# An antibody Fv against a Clostridiaceae metallopeptidase family protein

A surface that mixes charged groups, nonpolar side chains and exposed backbone poses a problem of fit. A binder must cover the nonpolar parts without crowding them, while supplying partners for the polar groups it shields from water. Here that surface belongs to a metallopeptidase family protein from a Clostridiaceae bacterium, and the binder is an antibody Fv.

Target sequence: MSFPDYETIQEWLGEELEALPEAFFEGLNLGVVLMETIQYHEKSRPESPLFILGQYQRSGIGAQIVIYYGSFRAAYRGYSEERIREELRGTLRHEFRHHMEIRSGFRDLEEEDAYYLAKYEERFREHE

Starting design: VH: EVQLLESGGGLVQPGGSLRLSCAASGFSINNYNMNWVRQAPGKGLEWVSSIPAVGTKTYYADSVKGRFTISRDNSKNTLYLQMNSLRAEDTAVYYCAGVDIDEEEWVWGQGTTVTVSS VL: DIQMTQSPSSLSASVGDRVTITCRSSQRISEYINWYQQKPGKAPKLLIFVADHLQSGVPSRFRGSGSETDFTLTISGLQPEDSATYYCQQQYRLPWTFGGGTKVEIK

Here is the predicted structure of the unmutated complex.
């Protein structure tokens, strides 16, 4: 019935970040944050909630990874600490994969890049 | 309104210590990487230190590594720079800087002056 | 560390001129460069971020361009209030490093 408090999840997230190669953080000028809020997927339904656990965000000022504490608490209340840490690591890895793909794509934008961008965008449509 | 306000500067002798504060209002520093940047008289800008929003690792320019410590107190919404073993070359205006994501804006304080002199 | 080489170190131009300032990084930094304006006795003011994005409230005569290693700040139609020192800064990898600055003076 319990779930670790915000400060505990923040500590675990920090440990996972410090374990990553420094090269992963290149171009991630806004860093990684842990937000207290619950973030619902657009297709979420009241009777069967679907949570967004993490999000890779690009804005005009840079790139950031957001992890939602509220969503983790809602999704994993009652799970073991080991399992929660595993899910946190998996979520973080997923968002860094987005970052690495976007960063790499800027270097390859030419005629061939239009094809790869279309395939890239198609992947996001499949998740909606 | 988003603001950063530095304080704690002053005149200090070489080898002395000072603690700078940067009080934030209008946003929470918990969600942002925070930075100290300094500018010596008549010189350009030099990054000094950064503290990430998440994690315990802090970062320092080689010129201050081992002497300066960046920290924050999220409950007071305040960033700190503890400066020890101060040297004449540490004389500068010290700015804190961060990002207001909601306004898509980099936020700088007005600076606080540190003078290290005998 | 990523070194930012900024040129020229100073320039003098007339109102209405097009002014170009360049910044070159010692390695590829994608588009993660900012441009700042600083007037004497004041904190730096962000003009351009992520190479070519204009900060809110900054006049459209300011324009950033470039990618990877070569970046440019252009002021089209120089105004008297543009007299200042301009700095580039990379935000690709710590430590965040600044160019040496370009002092722009009005003739």
């Amino acid at each position: 019935m319990s779930f670790p408090d915000y400060e505990t999840i923040q500590e675990w997230l920090g440990e996972e970040l410090e374990a990553l190669p420094e090269a992963f953080f290149e171009g991630l000028n806004l860093g990684v944050v842990l937000m207290e809020t619950i973030q619902y997927h657009e297709k979420s339904r009241p009777e069967s909630p679907l949570f967004i656990l993490g999000q890779y965000q690009r804005s005009g000022i840079g790139a950031q990874i957001v992890i939602y504490y509220g969503s983790f608490r809602a999704a994993y209340r009652g799970y073991s600490e080991e399992r929660i840490r595993e899910e946190l690591r998996g979520t973080l890895r997923h968002e860094f994969r987005h970052h690495m793909e976007i960063r790499s794509g800027f270097r390859d934008l030419e005629e061939e890049d239009a094809y790869y961008l279309a395939k890239y965008e198609e992947r996001f449509r499949e998740h909606e | 309104e988003v603001q950063l306000l530095e304080s704690g500067g002053g005149l200090v002798q070489p080898g002395g210590s000072l603690r700078l504060s940067c009080a934030a209002s209008g946003f929470s520093i918990n969600n942002y990487n925070m930075n100290w940047v300094r500018q010596a008289p008549g010189k350009g800008l030099e990054w000094v230190s950064s503290i990430p929003a998440v994690g315990t690792k802090t970062y320092y320019a080689d010129s201050v590594k081992g002497r300066f410590t960046i920290s924050r107190d999220n409950s007071k919404n305040t960033l700190y720079l503890q400066m020890n073993s101060l040297r004449a070359e540490d004389t500068a205006v010290y700015y804190c800087a961060g990002v207001d994501i909601d306004e898509e804006e980099w936020v700088w304080g007005q600076g606080t002056t540190v003078t290290v002199s005998s | 560390d990523i070194q930012m080489t900024q040129s020229p170190s100073s320039l003098s131009a007339s109102v209405g001129d097009r002014v170009t300032i360049t910044c070159r990084s010692s390695q590829r930094i994608s588009e993660y460069i900012n441009w700042y304006q600083q007037k004497p006795g004041k904190a730096p003011k962000l003009l351009i971020f992520v190479a070519d994005h204009l900060q809110s409230g900054v006049p459209s005569r300011f324009r950033g361009s470039g990618s990877e290693t070569d970046f440019t700040l252009t002021i089209s139609g120089l105004q008297p209030e543009d007299s200042a020192t301009y700095y580039c800064q990379q935000q690709y990898r710590l430590p965040w490093t600044f160019g040496g600055g370009t002092k722009v003076e009005i003739k």

All structures and binding effects described here are computed predictions, and none has been measured. Residues are numbered sequentially along each chain, without an antibody numbering scheme. Each step makes replacements in the current lead, the best design up to that point.

## Heavy-chain loops across the site

Step 1 is heavy-chain K57->L. This CDR-H2 lysine lies against target E18, hydrogen-bonds to it through the backbone, and forms a salt bridge with target E22. The replacement is predicted to impair binding severely, and the variant cannot be placed reliably on the target. Leucine probably fails because it offers no positive charge to these glutamates.

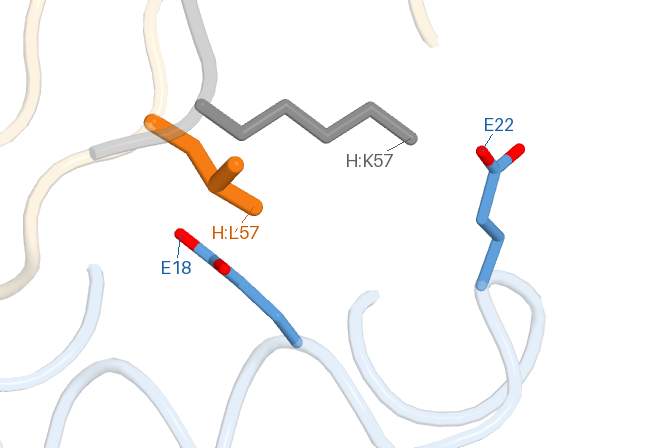
Heavy-chain K57->L is overlaid on the earlier pose near target E18 and E22, with the old side chain gray, the new one orange and target residues blue. Only one of the repeated predictions is pictured each time, with dashes for its possible hydrogen bonds; the text counts only contacts that most of the models share.

Step 2 combines heavy-chain A53->D/E104->Q. The alanine grazes target Q10, V32 and V33, and the glutamate grazes target S59, G60 and I61. The pair underperforms in silico.

Heavy-chain D53 gains a backbone hydrogen bond to target Q10, while Q104 bonds to target S59 and rests against I61. Elsewhere in the heavy chain, N31 gains a bond to target Y6, but N30 loses its bonds to target Y6 and Q10. That rearrangement, or a charge placed near valines, may outweigh the gains.

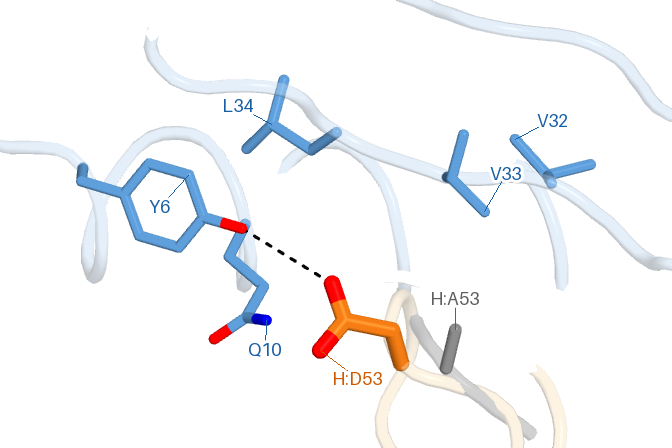
Heavy-chain A53->D is shown with target Y6, Q10, V32, V33 and L34.

Step 3 makes heavy-chain N31->D/D100->N, where the asparagine lies against target M35 and the aspartate just reaches target I61. The calculation strongly disfavors this variant and yields no dependable pose. An aspartate at position 31 might be repelled by target E36, although the two replacements cannot be judged separately.

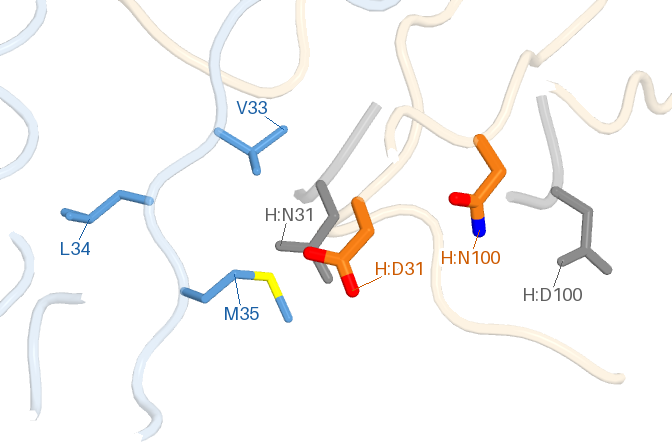
Heavy-chain N31->D/D100->N is overlaid on the earlier pose with target V33, L34 and M35.

Step 4, heavy-chain V99->L, changes a CDR-H3 valine that sits against target L30. It is predicted to diminish binding, and no trustworthy pose emerges. Both side chains are nonpolar, so the extra bulk of leucine is the likely difficulty. The starting design remains the current lead.

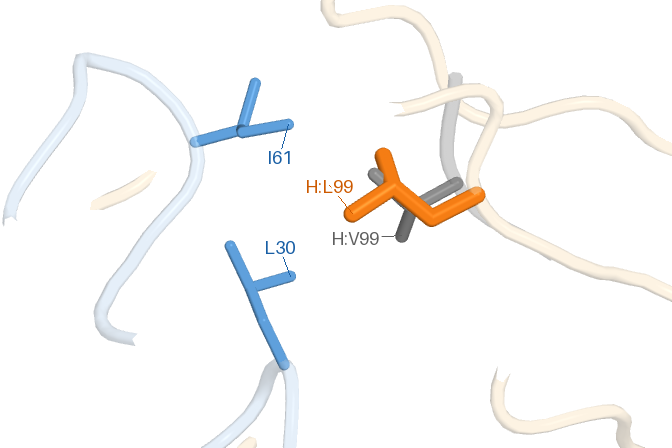
Heavy-chain V99->L is shown beside target L30 and I61.

## Both chains along the target's E18 to G31 stretch

Step 5 joins heavy-chain N33->E/light-chain R93->S. The asparagine lightly touches target N29, L30 and G31, while the arginine lies along target E26 and forms a salt bridge with it. The variant underperforms badly in silico, and its placement is uncertain. Adding an acid while removing a base plausibly suits this acidic target poorly.

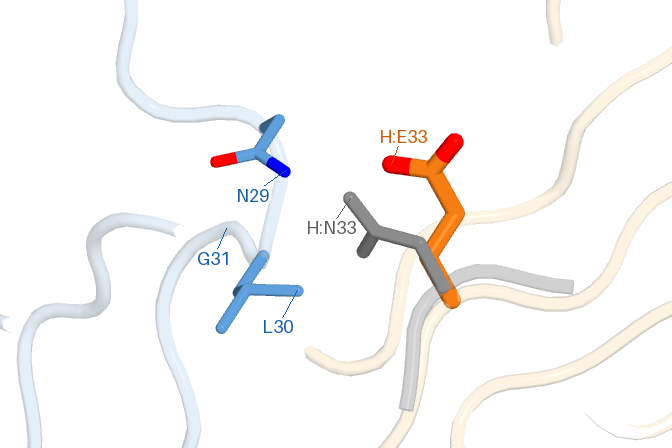
Heavy-chain N33->E is overlaid on the earlier pose near target N29, L30 and G31.

Step 6 is heavy-chain K57->L/light-chain H53->N. The lysine engages target E18 and E22, and the histidine only brushes target G60. This combination is strongly disfavored by the calculation, again without a reliable pose. Since K57->L alone behaves similarly, it could account for the result, and the light-chain replacement evidently does not rescue it.

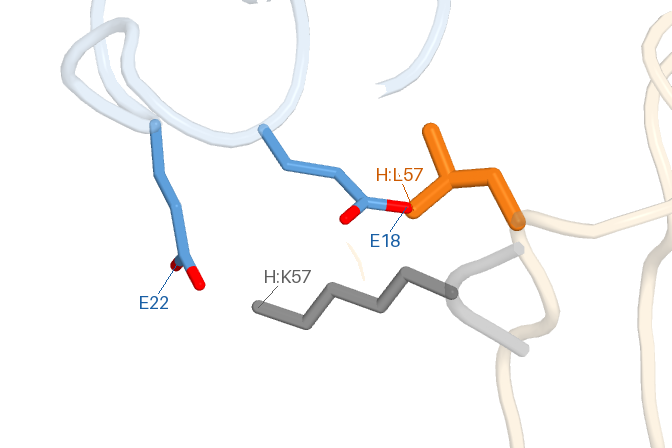
Heavy-chain K57->L is superimposed on the earlier pose beside target E18 and E22.

Step 7 makes heavy-chain N33->F/light-chain R93->H, changing the asparagine near target N29 to G31 and the arginine paired with target E26. It is predicted to diminish binding greatly, leaving no dependable contacts to inspect. Phenylalanine may crowd the target loop, and a short, mostly neutral histidine is unlikely to keep the salt bridge. Steps 5 and 7 alter the same two positions, so neither position can be singled out.

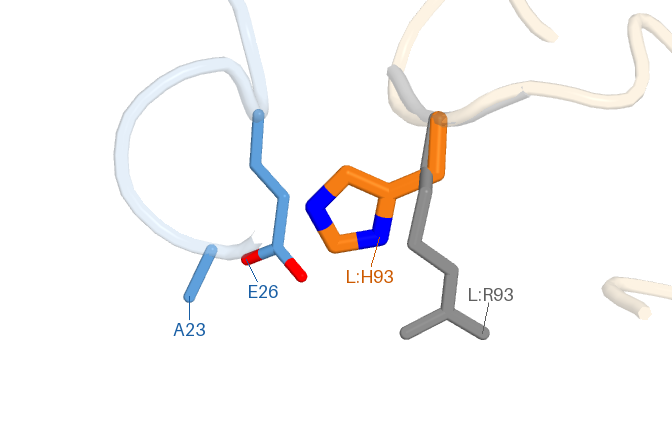
Light-chain R93->H is overlaid on the earlier pose with target A23 and E26.

Step 8 combines heavy-chain W106->T/light-chain Y92->H. The tryptophan skims target N29, L30 and I61. The tyrosine covers target E26 and G27, hydrogen-bonds to E26, and bonds backbone to backbone with G27.

The pair is predicted to impair binding sharply, and the complex has no well-defined pose. Shrinking two large aromatic residues may remove support for the binding loops, though their separate effects are unknown. The starting design is still the current lead.

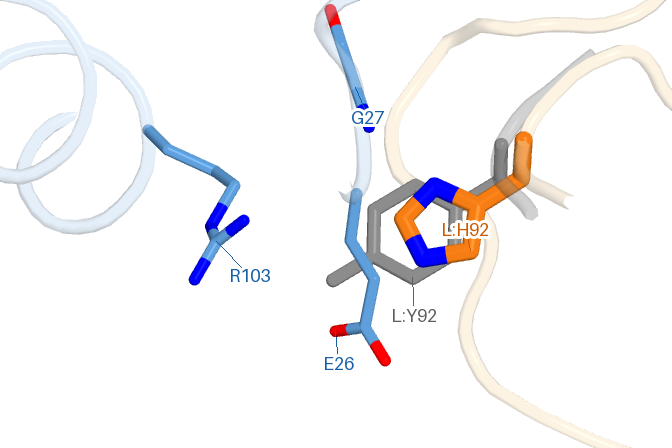
Light-chain Y92->H is overlaid on the earlier pose near target E26, G27 and R103.

## The L30 loop and the adjoining strand

Step 9, heavy-chain V99->A, returns to the valine against target L30. The variant outperforms the current lead in silico, and A99 is carried forward. Alanine makes only glancing contact with target L30 and I61, so its own contacts do not explain the gain. Together with the leucine result, this suggests a cramped position where a smaller side chain lets its neighbors settle.

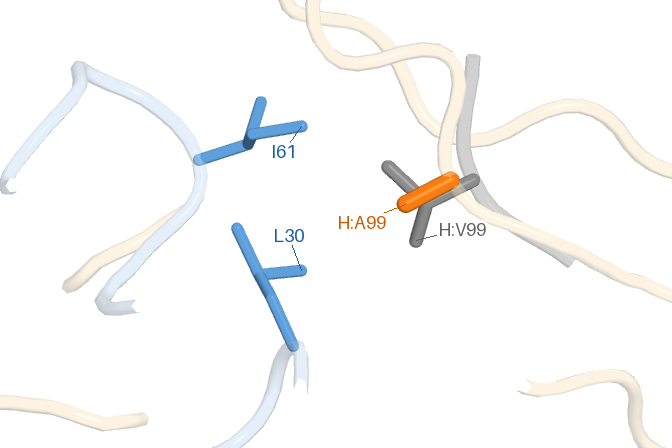
Heavy-chain V99->A is shown with target L30 and I61.

Step 10 is light-chain Y92->F. In the current lead, the tyrosine covers target E26 and G27, keeps its backbone bond with G27, and hydrogen-bonds to target R103. Predicted binding is essentially unchanged, so the tyrosine stays. Phenylalanine loses the bond to R103 but preserves the rest, suggesting that the hydroxyl contributes little.

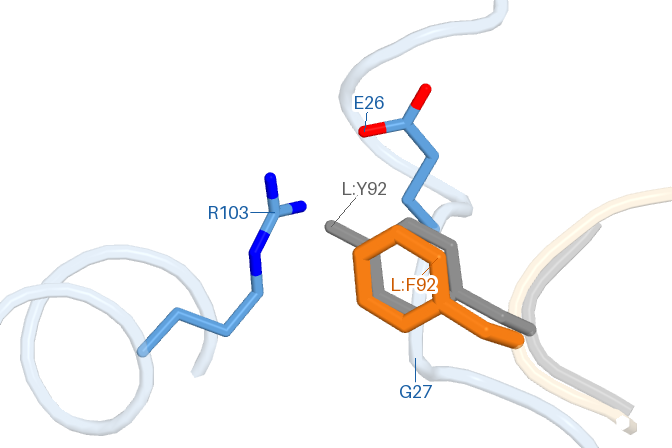
Light-chain Y92->F is shown with target E26, G27 and R103.

Step 11 makes heavy-chain N30->K/N31->H in CDR-H1. In the current lead, N30 has no persistent target contact, and N31 only brushes target Y6, V33, L34 and M35. The pair is predicted to boost binding, and both replacements join A99 in the current lead.

Heavy-chain K30 forms a salt bridge with target E36, while H31 hydrogen-bonds to the same glutamate and rests against target M35. A cation and a hydrogen-bond donor are natural partners for a carboxylate, which probably explains the gain. The credit belongs to the pair, because neither is tested alone.

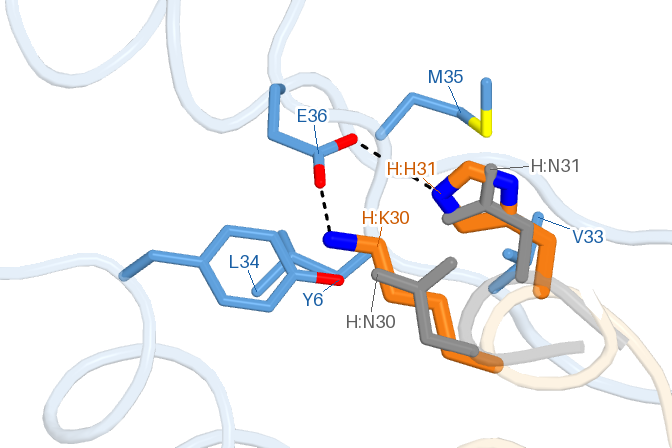
Heavy-chain N30->K/N31->H is shown with target Y6, V33, L34, M35 and E36.

## The light-chain face at target E26, G27 and N29

Step 12 combines light-chain Q91->I/Y92->F. The glutamine hydrogen-bonds to target N29, and the tyrosine covers and bonds to target E26 and G27. The variant is disfavored by the calculation.

Light-chain I91 touches target N29 without bonding to it, and F92 retains packing with target E26 and the backbone bond to G27. Light-chain W96 gains contact with target N29, while light-chain Y32 loses that contact and its bond to target G27. Since Y92->F alone is neutral in step 10, the likelier cause is isoleucine, which cannot satisfy the asparagine's amide.

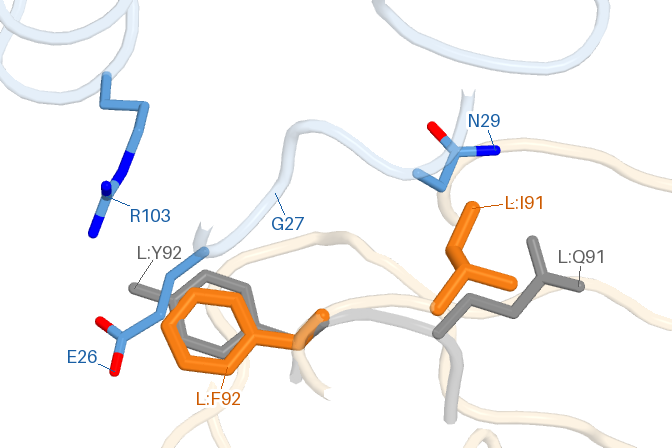
Light-chain Q91->I/Y92->F is shown with target E26, G27, N29 and R103.

Step 13 is heavy-chain D100->E/light-chain Y92->F, changing an aspartate at the fringe of target I61 and the tyrosine over target E26 and G27. It performs about as well as the current lead in silico and is not adopted. The glutamate still only grazes I61, and phenylalanine keeps the packing and backbone bond. Both replacements appear to preserve the chemistry that matters.

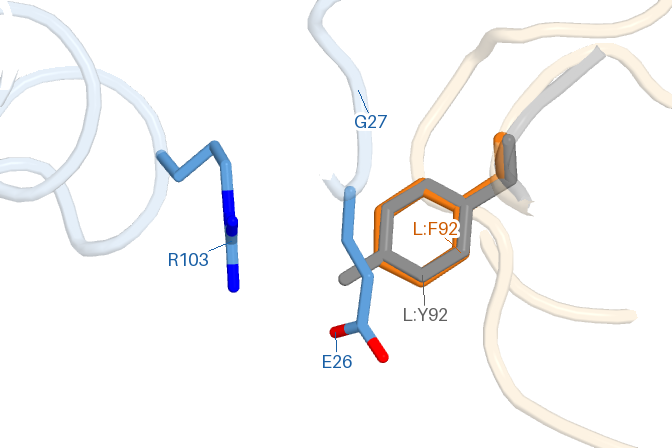
Light-chain Y92->F appears beside target E26, G27 and R103.

Step 14 joins heavy-chain E105->F/light-chain Q91->E. The glutamate scarcely reaches target I61, and the glutamine bonds to target N29. This pair is predicted to impair binding severely.

Heavy-chain F105 remains marginal to target I61, and light-chain E91 touches target N29 without the hydrogen bond. Glutamate resembles glutamine in shape but lacks its donor group, and burying its charge could be costly. This agrees with step 12, although the phenylalanine may also contribute.

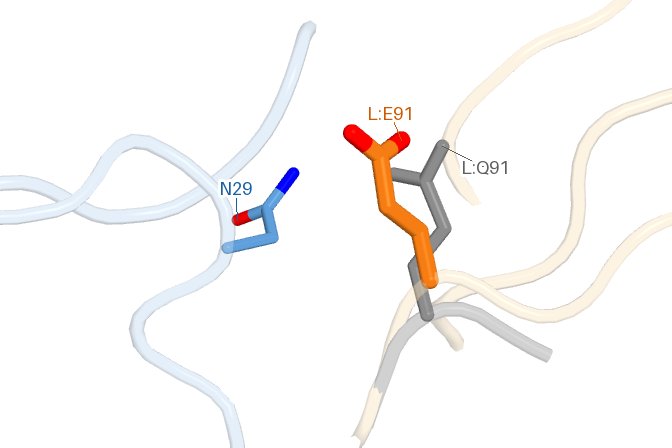
Light-chain Q91->E is shown beside target N29.

Step 15 applies light-chain Y92->F alone to the current lead, where the tyrosine lies over target E26 and G27 and bonds to both. The calculation shows no clear preference, and the tyrosine is retained. Phenylalanine keeps the packing and backbone bond but drops the bond to E26, and heavy-chain W106 loses its packing with target I61. Again the hydroxyl seems dispensable.

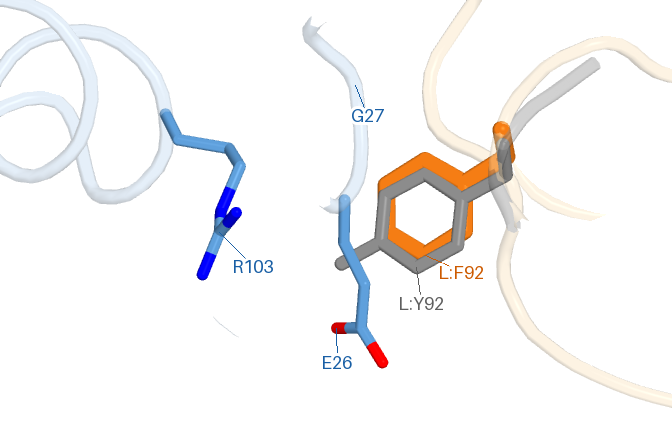
Light-chain Y92->F is drawn with target E26, G27 and R103.

Step 16, light-chain Y32->T, changes a CDR-L1 tyrosine that rests against target G27 and N29 and hydrogen-bonds to the G27 backbone. Predicted binding stays about level, and the current lead stands. Threonine keeps only the contact with N29. The contacts do not explain why losing the others costs so little.

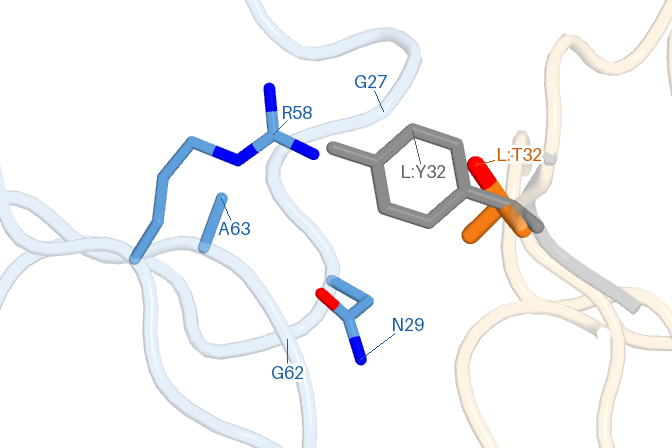
Light-chain Y32->T is shown with target G27, N29, R58, G62 and A63.

Step 17 is light-chain Y32->F, at the same tyrosine against target G27 and N29. The variant roughly matches the current lead in silico and is not carried forward. Phenylalanine loses the hydrogen bond but lies against target G27, N29, G62 and A63, while heavy-chain I101 loses its packing with target L30. These gains and losses may offset each other, or the position may simply be tolerant.

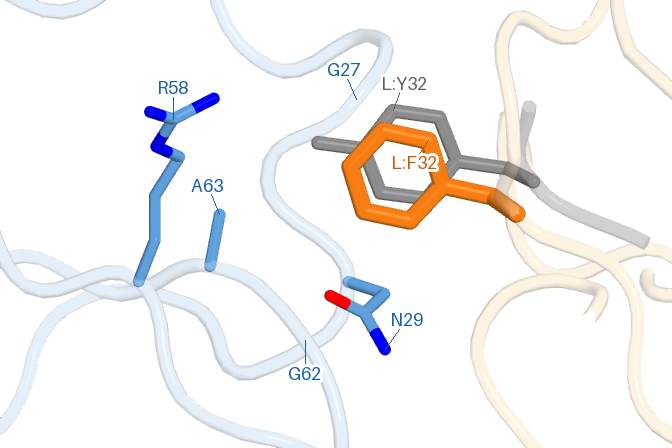
Light-chain Y32->F is shown with target G27, N29, R58, G62 and A63.

## The interface as a whole

The best design is the one from step 11, carrying heavy-chain N30->K/N31->H/V99->A. It far outperforms the starting design in silico, and its interface is predicted with moderate confidence.

Final design: VH: EVQLLESGGGLVQPGGSLRLSCAASGFSIKHYNMNWVRQAPGKGLEWVSSIPAVGTKTYYADSVKGRFTISRDNSKNTLYLQMNSLRAEDTAVYYCAGADIDEEEWVWGQGTTVTVSS VL: DIQMTQSPSSLSASVGDRVTITCRSSQRISEYINWYQQKPGKAPKLLIFVADHLQSGVPSRFRGSGSETDFTLTISGLQPEDSATYYCQQQYRLPWTFGGGTKVEIK

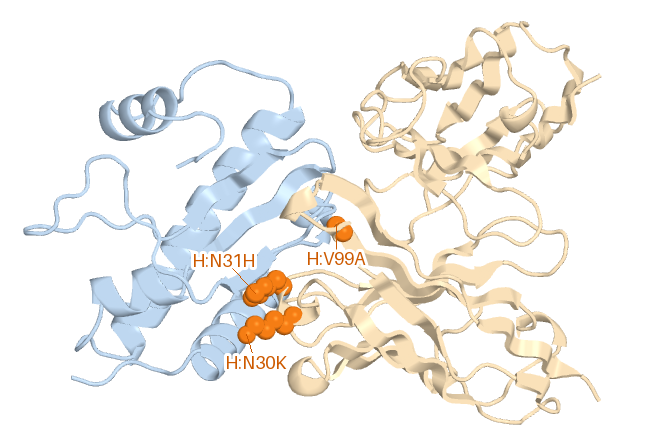
The final complex shows the target in pale blue and the binder in pale orange, with the side chains from heavy-chain N30->K/N31->H/V99->A as orange spheres.

The predictions favor a binder that meets this target's glutamates with cations and hydrogen-bond donors. Heavy-chain K30 and H31 serve target E36, heavy-chain T56 and K57 serve target E18, and light-chain R93 serves target E26. Nonpolar residues cover the hydrophobic patches: heavy-chain V54 meets target L13, L17 and V33, heavy-chain I101 and W106 meet target L30, and light-chain F49 and V50 meet target I61.

The calculations also favor a small side chain at heavy-chain 99 and, less directly, a neutral amide at light-chain 91 opposite target N29. Light-chain 92 accepts tyrosine or phenylalanine, and light-chain 32 accepts either of these or threonine.

The clearest replacements to avoid are leucine for heavy-chain K57 and added bulk at heavy-chain 99. On the weaker evidence of paired replacements, the predictions also discourage removing light-chain R93 or heavy-chain W106, and introducing acids at heavy-chain 31, 33 or 53 or at light-chain 91.